Shaping a nanobody to a Pristionchus CUB domain-containing protein

A phenylalanine on a surface loop marks the binding site on this CUB domain-containing protein from Pristionchus, and several side chains of the starting nanobody gather around it. All structures and outcomes here come from computation, not from experiment.

Target sequence: MICRKLGANLASIHNFPENSFIRSLAVSKGAVNGVFLGATLSGKGNDFTWIDGTDWDYTNFFPGFPKAGFGGCVAMDTTTSAGQWMNIDCSTPLPVACVRDERVIVEPNATCNRDTWKEGQIITSPGFPFSASMTCDFFLKVDPGNTVEVEIILLEANTCCDYLLIYDGYLGGKVIANLTGDVNNEKYTTTTSNIMRVTWDPNGGVNVPGLMMTFRGV

Starting nanobody: QVQLQESGGGLVQPGGSLRLSCAASGSISKFTFMGWYRQDPGKGRELVALIFRGGLTNYAGSVKGRFTISRDNAKNTVYLEMSSLKPEDTAVYYCNALKEIRIHEYEEFWGQGTQVTVSS

Backbone model:
Amino acid sequence: MICRKLGANLASIHNFPENSFIRSLAVSKGAVNGVFLGATLSGKGNDFTWIDGTDWDYTNFFPGFPKAGFGGCVAMDTTTSAGQWMNIDCSTPLPVACVRDERVIVEPNATCNRDTWKEGQIITSPGFPFSASMTCDFFLKVDPGNTVEVEIILLEANTCCDYLLIYDGYLGGKVIANLTGDVNNEKYTTTTSNIMRVTWDPNGGVNVPGLMMTFRGV
Amino acid sequence: QVQLQESGGGLVQPGGSLRLSCAASGSISKFTFMGWYRQDPGKGRELVALIFRGGLTNYAGSVKGRFTISRDNAKNTVYLEMSSLKPEDTAVYYCNALKEIRIHEYEEFWGQGTQVTVSS
Repeated sequence: MICRKLGANLASIHNFPENSFIRSLAVSKGAVNGVFLGATLSGKGNDFTWIDGTDWDYTNFFPGFPKAGFGGCVAMDTTTSAGQWMNIDCSTPLPVACVRDERVIVEPNATCNRDTWKEGQIITSPGFPFSASMTCDFFLKVDPGNTVEVEIILLEANTCCDYLLIYDGYLGGKVIANLTGDVNNEKYTTTTSNIMRVTWDPNGGVNVPGLMMTFRGV
Repeated sequence: QVQLQESGGGLVQPGGSLRLSCAASGSISKFTFMGWYRQDPGKGRELVALIFRGGLTNYAGSVKGRFTISRDNAKNTVYLEMSSLKPEDTAVYYCNALKEIRIHEYEEFWGQGTQVTVSS
């Protein structure tokens, strides 16, 4: 109801990249504990449906959830990058996730070494979030005269051995950042170039989700 | 390894109050959630209350308005304040915690339980 007054719909979620995107958006808007999703109880017990009528084809509940008798609304936990869900009392004081634009997240199988990404596109490492064995370069290009700002929406990497390098420029550029471990909603900007190179190097990538990012010209 | 130790159980009259404590042997600040379950003899454990890392709480309908869960990260302790106790609240109460170790991977911890008896 409130989302329709804003020209939007309550969020439905159909894969983990969408889950991560909604979490990141909610956090950026101040949802520091949780956010309601566009799901409702469709009957007794634990049967939920998306209010927007899309198929109930993906869930990301905490272990043991949904729990009968614990509420007819679904909230996403925004305090961790997993963004897992719980059913909860609908009167709980949480913000709602409204989605005005649908983004098609293209899962890139073997889409490395490209410079054809568009500003605002959501970009993931190959095999996200389950496989991370493939080294990949991403070339983020914006209009000449602008610099590139990347937002690392999610990085989950092994601190011993996996890293994400961010360079100012296409080749031979200065290293802006060398990242590992857990990174959420951090931004980096080139200082001189309209091209940023992001190198994902998962040197032992068993059980690491990898990378999700977006970018824009500034 | 984190260990959870409950205290504060006992015998109380109907309408009375109790405060359960769950002390952890290590930091609780990174646990995804902690909570209280209870169990009658011969039945499965029933979730009573949860508190999430950021302070969000959730309650079973049967205790809402009477029980309050809270956490003190500095003392590594979770509390269950129980008021207006009824005979049906009689159970063994267990502290439970869930810690995320990787995306979609969790380590679960349980206490040994503390008996609450509500009887005249």

Residues are numbered sequentially along each chain, not by an antibody scheme. The phenylalanine is target Phe62. Every mutation is in the nanobody, and each variant is compared with its parent, the best design so far.

The first variant is Glu105→Asp, which shortens a CDR3 side chain that has no steady contact with the target. In predicted binding, variant and parent tie. The variant cannot be placed on the target with confidence, but a tie is reasonable for a residue with no partner to lose. The parent is kept.

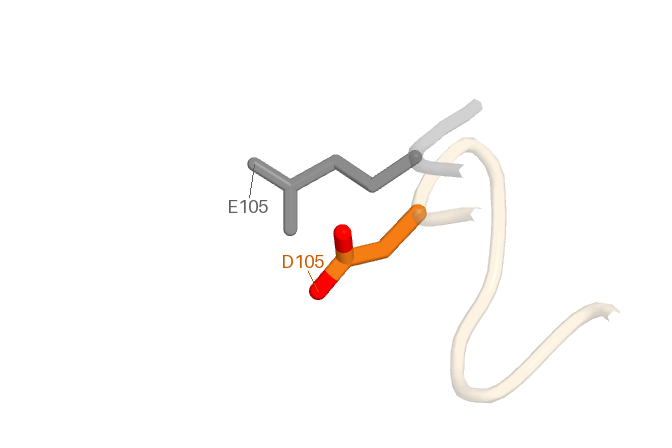
Glu105→Asp, with no target residue near enough to draw; close-ups show the old side chain in gray, the new in orange and target residues in blue. In every panel, a dashed line is a polar contact in that particular model; the text goes by what most predictions agree on, which may be fewer bonds.

Gly54→His/Arg102→Ser alters two loops. Gly54 in CDR2 grazes target Asn33 and Thr79, while Arg102 in CDR3 grazes target Asn207. After these mutations, predicted affinity is lower. The model gives no reliable arrangement of the complex, and either change could be responsible. Neither is kept.

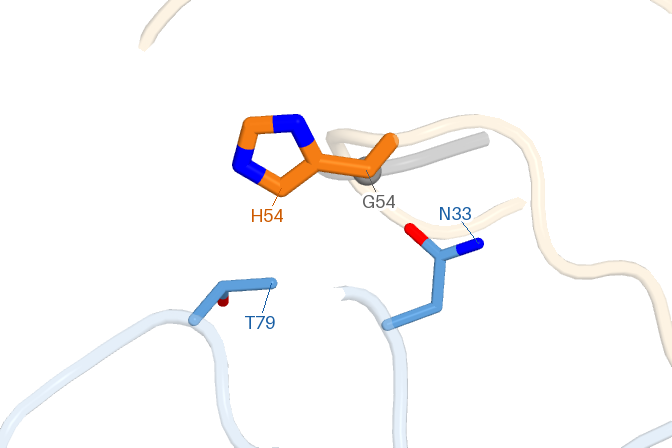
Gly54→His beside target Asn33 and Thr79.

Leu56→Thr puts a small polar residue in CDR2, where leucine rests against target Ile88 and Leu94. We would expect binding on par with the parent's. Threonine only brushes those residues and target Thr92, which suggests that the leucine's hydrophobic contact contributes little. The parent stands.

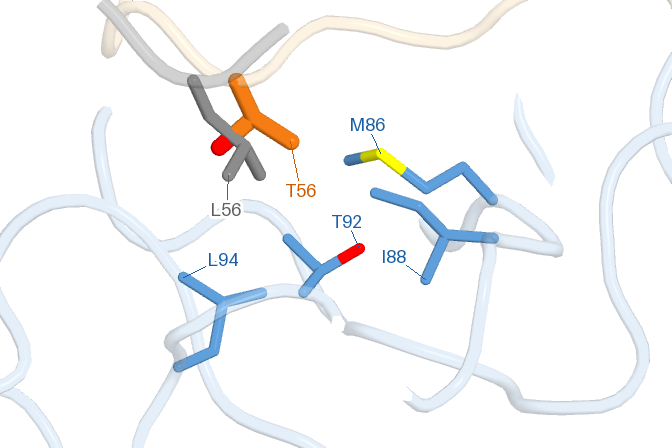
Leu56→Thr with target Met86, Ile88, Thr92 and Leu94.

Gly54→Ala adds just a methyl group to the glycine near target Asn33 and Thr79. The variant shows poorer predicted binding and is dropped. Its contacts are uncertain, but the loop may lack room for a side chain here, or may need a backbone conformation that glycine adopts most easily.

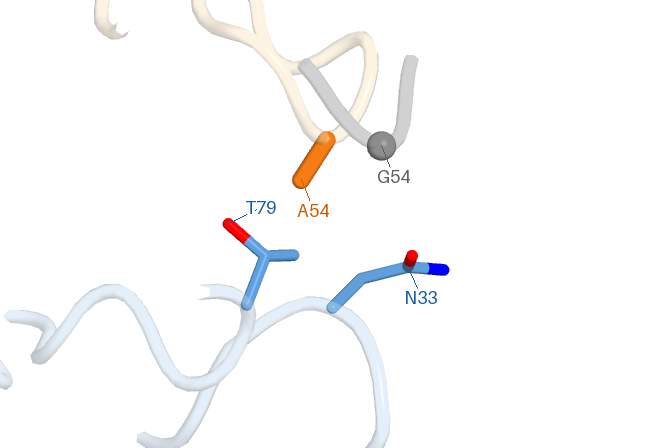
Gly54→Ala near target Asn33 and Thr79.

Tyr106→Thr removes a CDR3 ring that lies against target Phe62, Pro63 and Gln84 and forms a hydrogen bond with that glutamine. The variant is predicted to bind worse than the parent. No dependable model of the complex emerges, though threonine is probably too short to replace either the packing or the bond. Tyrosine stays.

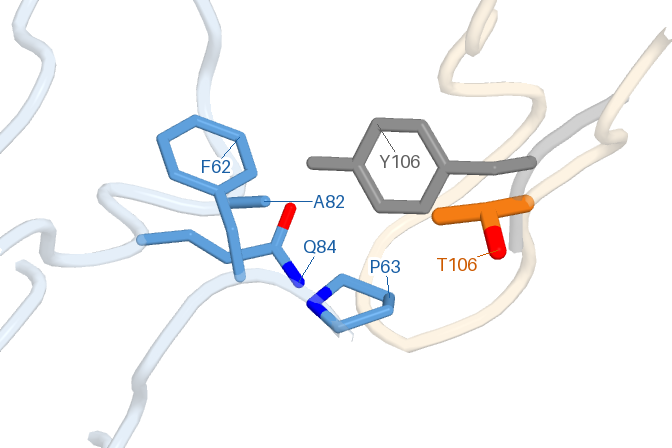
Tyr106→Thr with target Phe62, Pro63, Ala82 and Gln84.

Ile103→Phe enlarges a CDR3 side chain that sits against target Phe16, in a helix, and Pro209, in a loop. The variant is expected to associate with the target about as readily as the parent. The ring's placement is uncertain, but one hydrophobic group may simply serve as well as another. Isoleucine is retained.

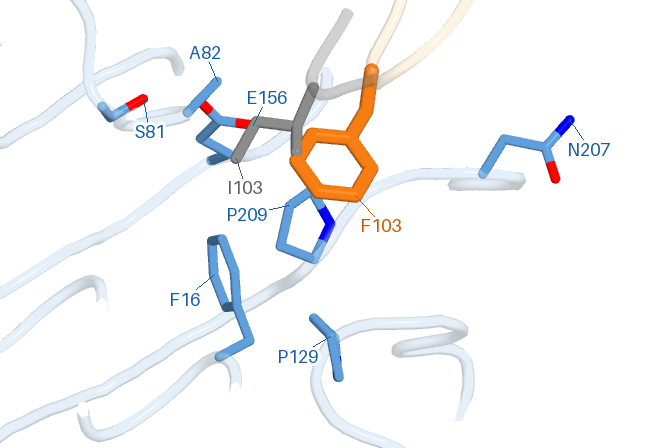
Ile103→Phe among target residues including Phe16, Ala82 and Pro209.

Gly54→Asn offers a polar amide where glycine lightly touches target Asn33 and Thr79. The predicted advantage goes to the parent, which is kept. The new contacts cannot be trusted, but since alanine also fares worse, the difficulty seems to be the presence of a side chain, whatever its polarity.

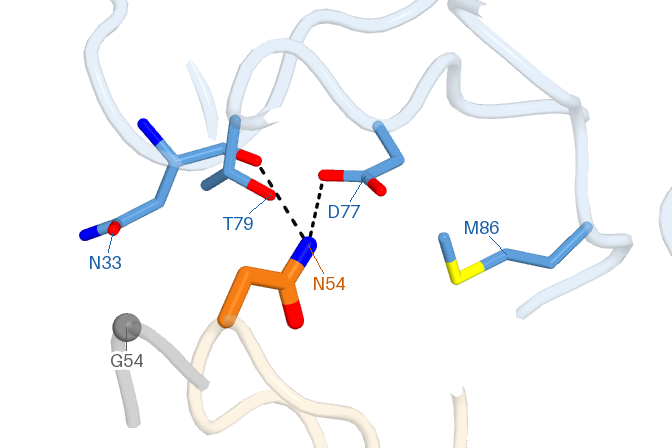
Gly54→Asn with target Asn33, Asp77, Thr79 and Met86.

Leu56→Val/Tyr59→Phe trims two CDR2 residues. The leucine contacts target Ile88 and Leu94, and the tyrosine skims target Phe70. After the pair of mutations, computed affinity is higher. Val56 now lies against target Asn33, while Phe59 skims target Gly69 and Phe70. The loop may settle more comfortably, although neither mutation can be credited alone. This variant becomes the parent.

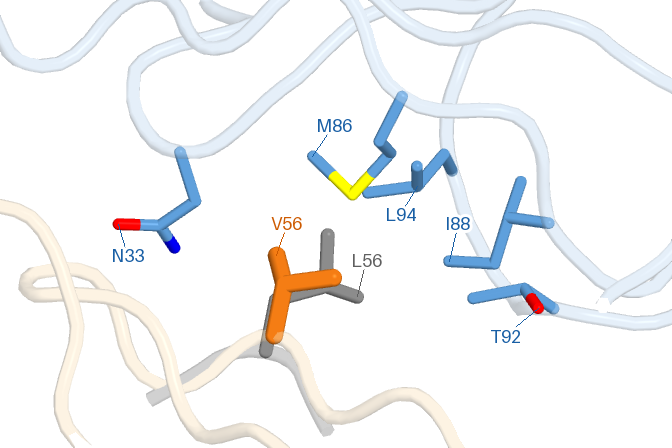
Leu56→Val with target Asn33, Met86, Ile88, Thr92 and Leu94.

Phe52→Tyr/Tyr106→Trp enlarges two aromatic residues. Phe52 in CDR2 meets target Phe62 and Met86; Tyr106 meets target Pro63 and Gln84, hydrogen bonding to the latter. We would expect much weaker binding than the parent's. No confident structure results. Crowding at either position, or loss of the Tyr106 hydroxyl, could be the cause, and both mutations are discarded.

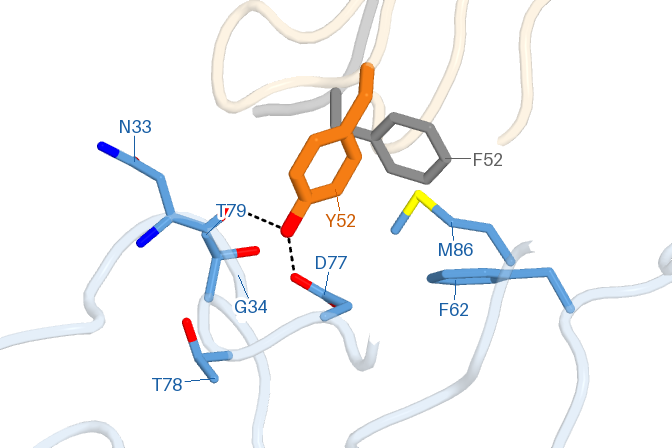
Phe52→Tyr among target residues including Phe62, Asp77 and Met86.

Asn58→Phe replaces a CDR2 amide that nestles against target Phe70 and Ile88 and hydrogen bonds to the backbone of Asn87, in a strand. The variant shows far poorer predicted binding and is set aside. Its geometry is unresolved, but phenylalanine cannot make that bond and may be too large for the space.

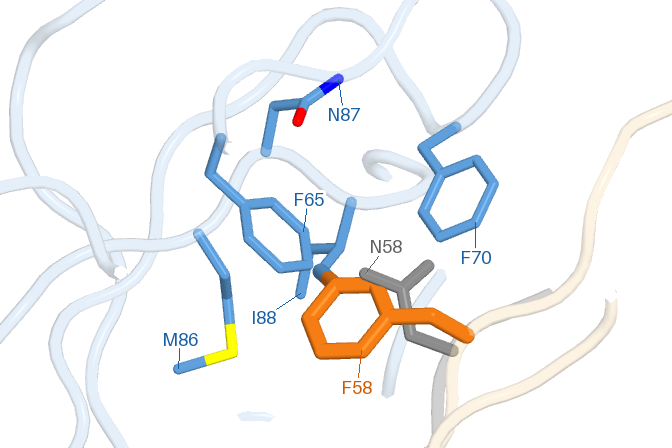
Asn58→Phe with target Phe65, Phe70, Met86, Asn87 and Ile88.

Asn58→Tyr tests a ring bearing a hydroxyl in place of the same amide, the partner of target Asn87. It is predicted to bind far worse than the parent. Again the complex is poorly defined. A hydroxyl at the far end of a ring presumably cannot stand in for a compact amide, so asparagine remains.

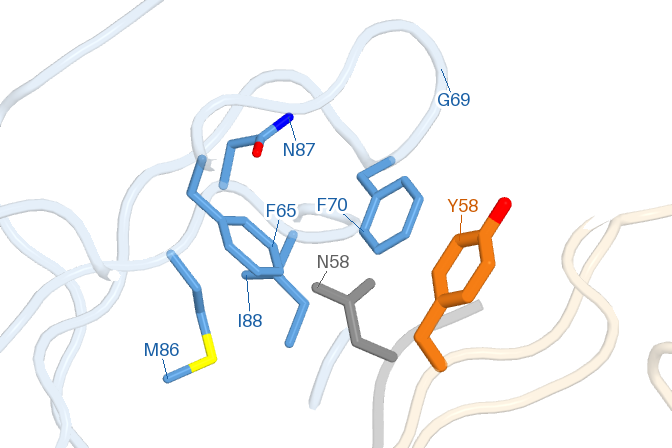
Asn58→Tyr among target residues including Phe70, Asn87 and Ile88.

Phe33→Arg introduces a flexible, charged side chain in CDR1, where the nanobody's ring leans on target Phe62. The variant is predicted to associate much more readily than the parent, and takes its place. Arginine makes only glancing contact with target Phe62, Pro63 and Phe65, which does not explain so large a gain. It may relieve crowding or offer a polar group to the loop's backbone.

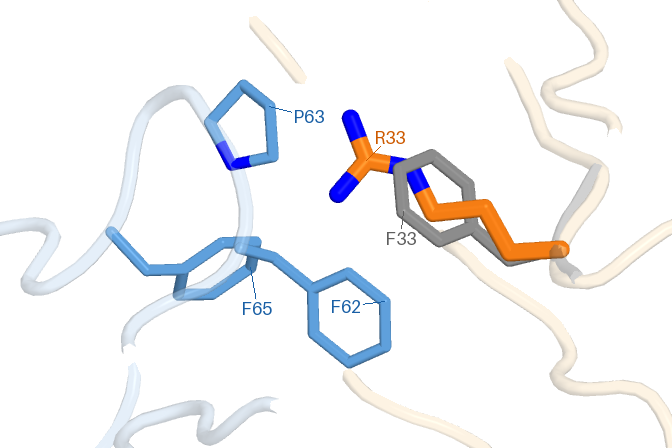
Phe33→Arg facing target Phe62, Pro63 and Phe65.

Gly54→His/Ile103→Tyr adds bulk to two loops. In the current parent, the Gly54 backbone hydrogen bonds to target Asn33, and Ile103 fits against target Phe16, Ala82, Glu156 and Pro209. In predicted binding, the parent has a large advantage and is kept. The variant has no reliable bound structure. Earlier results cast suspicion on the histidine, but the tyrosine may contribute too.

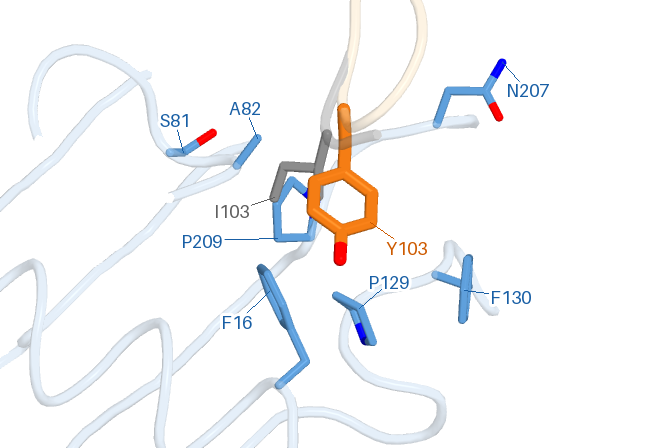
Ile103→Tyr among target residues including Phe16, Phe130 and Pro209.

Glu105→Asp returns on this parent, where the glutamate still lacks a steady partner. After the mutation, predicted affinity is about the same. Aspartate finds no lasting contact either, consistent with a position that contributes little to the interface. The parent is unchanged.

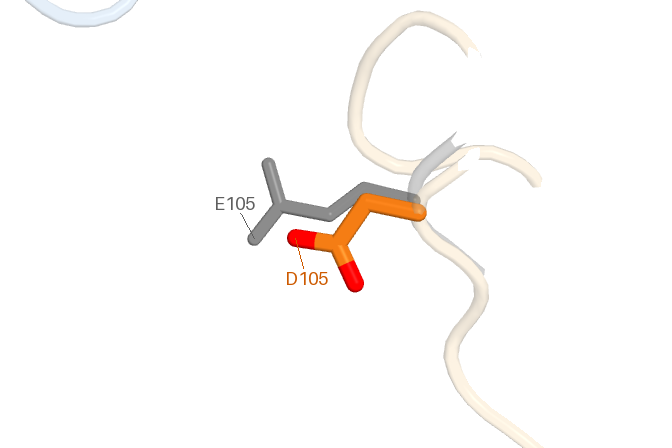
Glu105→Asp, with no target residue close enough to be shown.

Phe59→Leu/Ile103→Phe changes a ring that skims target Gly69 and Phe70, along with the isoleucine against target Phe16, Ala82, Glu156 and Pro209. We would expect binding similar to the parent's. Leu59 keeps the light contacts, and Phe103 rests on target Phe16, Pro129 and Pro209. Elsewhere, nanobody Leu47 leaves target Phe65, and nanobody Glu100 loses its hydrogen bond to target Thr80. Gains and losses may cancel, and the pair is not adopted.

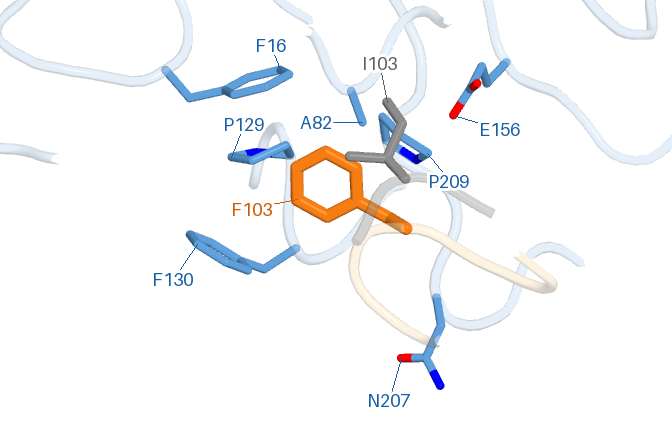
Ile103→Phe among target residues including Phe16, Pro129 and Pro209.

Thr32→Met/Gly54→Gln lengthens a CDR1 residue touching target Phe62 and replaces the glycine whose backbone bonds to target Asn33. The variant shows much poorer predicted binding and is dropped. Met32 still touches Phe62, while Gln54 presses against target Asn33 and Thr79 without the backbone bond. This fits a preference for glycine, although methionine's share is unknown.

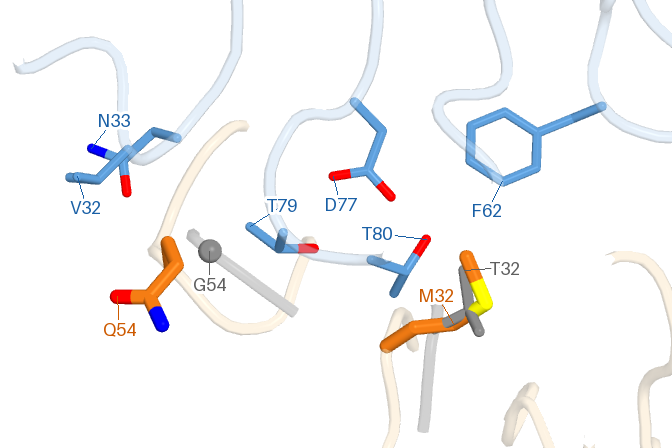
Thr32→Met/Gly54→Gln among target residues including Asn33, Phe62 and Thr79.

Phe52→Leu substitutes a smaller aliphatic group for the ring against target Phe62 and Met86. The variant is predicted to bind better and becomes the parent. Leucine keeps both partners and adds target Asp77, while nanobody Leu50 now reaches Met86. The smaller residue probably lets CDR2 sit closer to the target's strands, outweighing the loss of the bond between nanobody Gly54 and target Asn33.

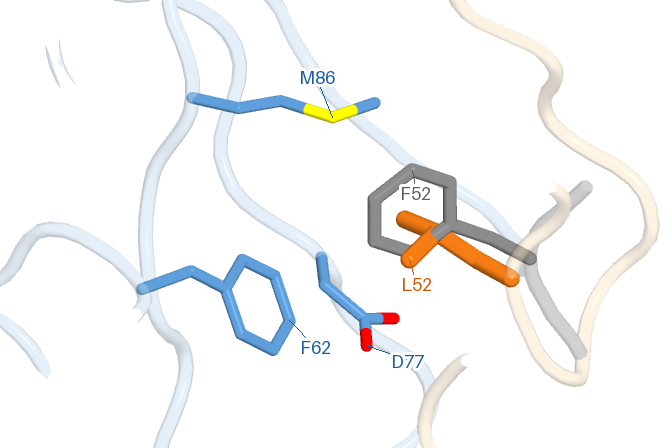
Phe52→Leu with target Phe62, Asp77 and Met86.

Arg33→Tyr/Ile101→Leu restores a ring in CDR1, where arginine now hydrogen bonds to the backbone of target Pro63, and alters a CDR3 residue with no steady contact. The variant is expected to associate less readily than the parent. Tyr33 leans on target Phe62 without the backbone bond, nanobody Tyr106 loses contact with Phe62, and Leu101 finds no partner. Competition between rings for Phe62 would fit the earlier result with phenylalanine at position 33, though the leucine's effect is not isolated. The parent is kept.

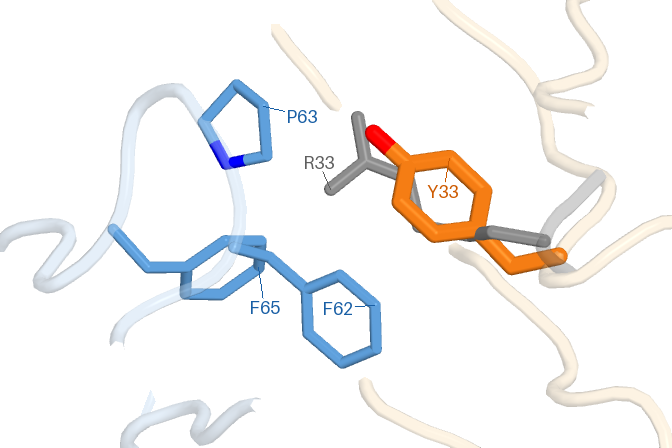
Arg33→Tyr facing target Phe62, Pro63 and Phe65.

The best design overall carries Phe33→Arg/Phe52→Leu/Leu56→Val/Tyr59→Phe. Its interface is modelled with confidence, and it is predicted to bind far better than the starting nanobody.

Final nanobody: QVQLQESGGGLVQPGGSLRLSCAASGSISKFTRMGWYRQDPGKGRELVALILRGGVTNFAGSVKGRFTISRDNAKNTVYLEMSSLKPEDTAVYYCNALKEIRIHEYEEFWGQGTQVTVSS

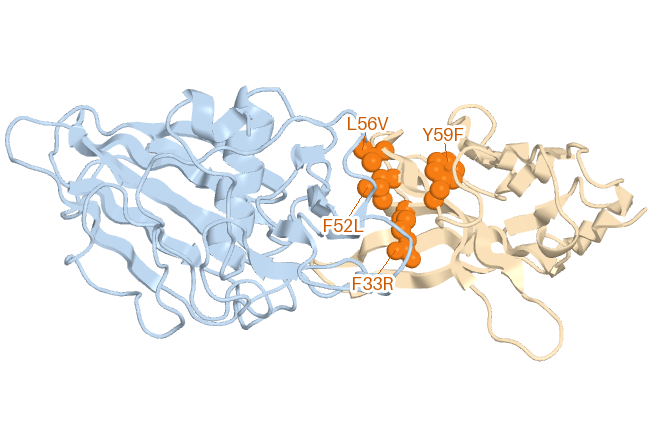
The final complex, with the target in pale blue, the nanobody in pale orange and side chains that differ from the start as orange spheres.

For this target, the predictions favor surrounding Phe62 with a mixture of side chains. Nanobody position 52 suits a medium-sized hydrophobic residue, leucine, which also reaches target Met86. Position 33 suits arginine, which can bond to the target's Pro63 backbone. Position 106 suits tyrosine, which covers target Phe62 and Pro63 and bonds to Gln84. Beside this core, the predictions favor a compact amide at 58 for the target's Asn87 backbone, and glycine at 54.

A hydrophobic residue at nanobody position 103, either isoleucine or phenylalanine, covers target Phe16 and Pro209. Valine at 56 and phenylalanine at 59 are favored as a pair, while 105 accepts either acidic residue. The final model also has nanobody Leu47 and Leu50 against target Phe65, His104 bonded to target Asn60, and Lys64 in a salt bridge with target Asp89, although no variant tests these. The changes to avoid, on these predictions, are a side chain at 54, an aromatic ring at 33 or 58, and replacing the tyrosine at 106 with a residue as small as threonine.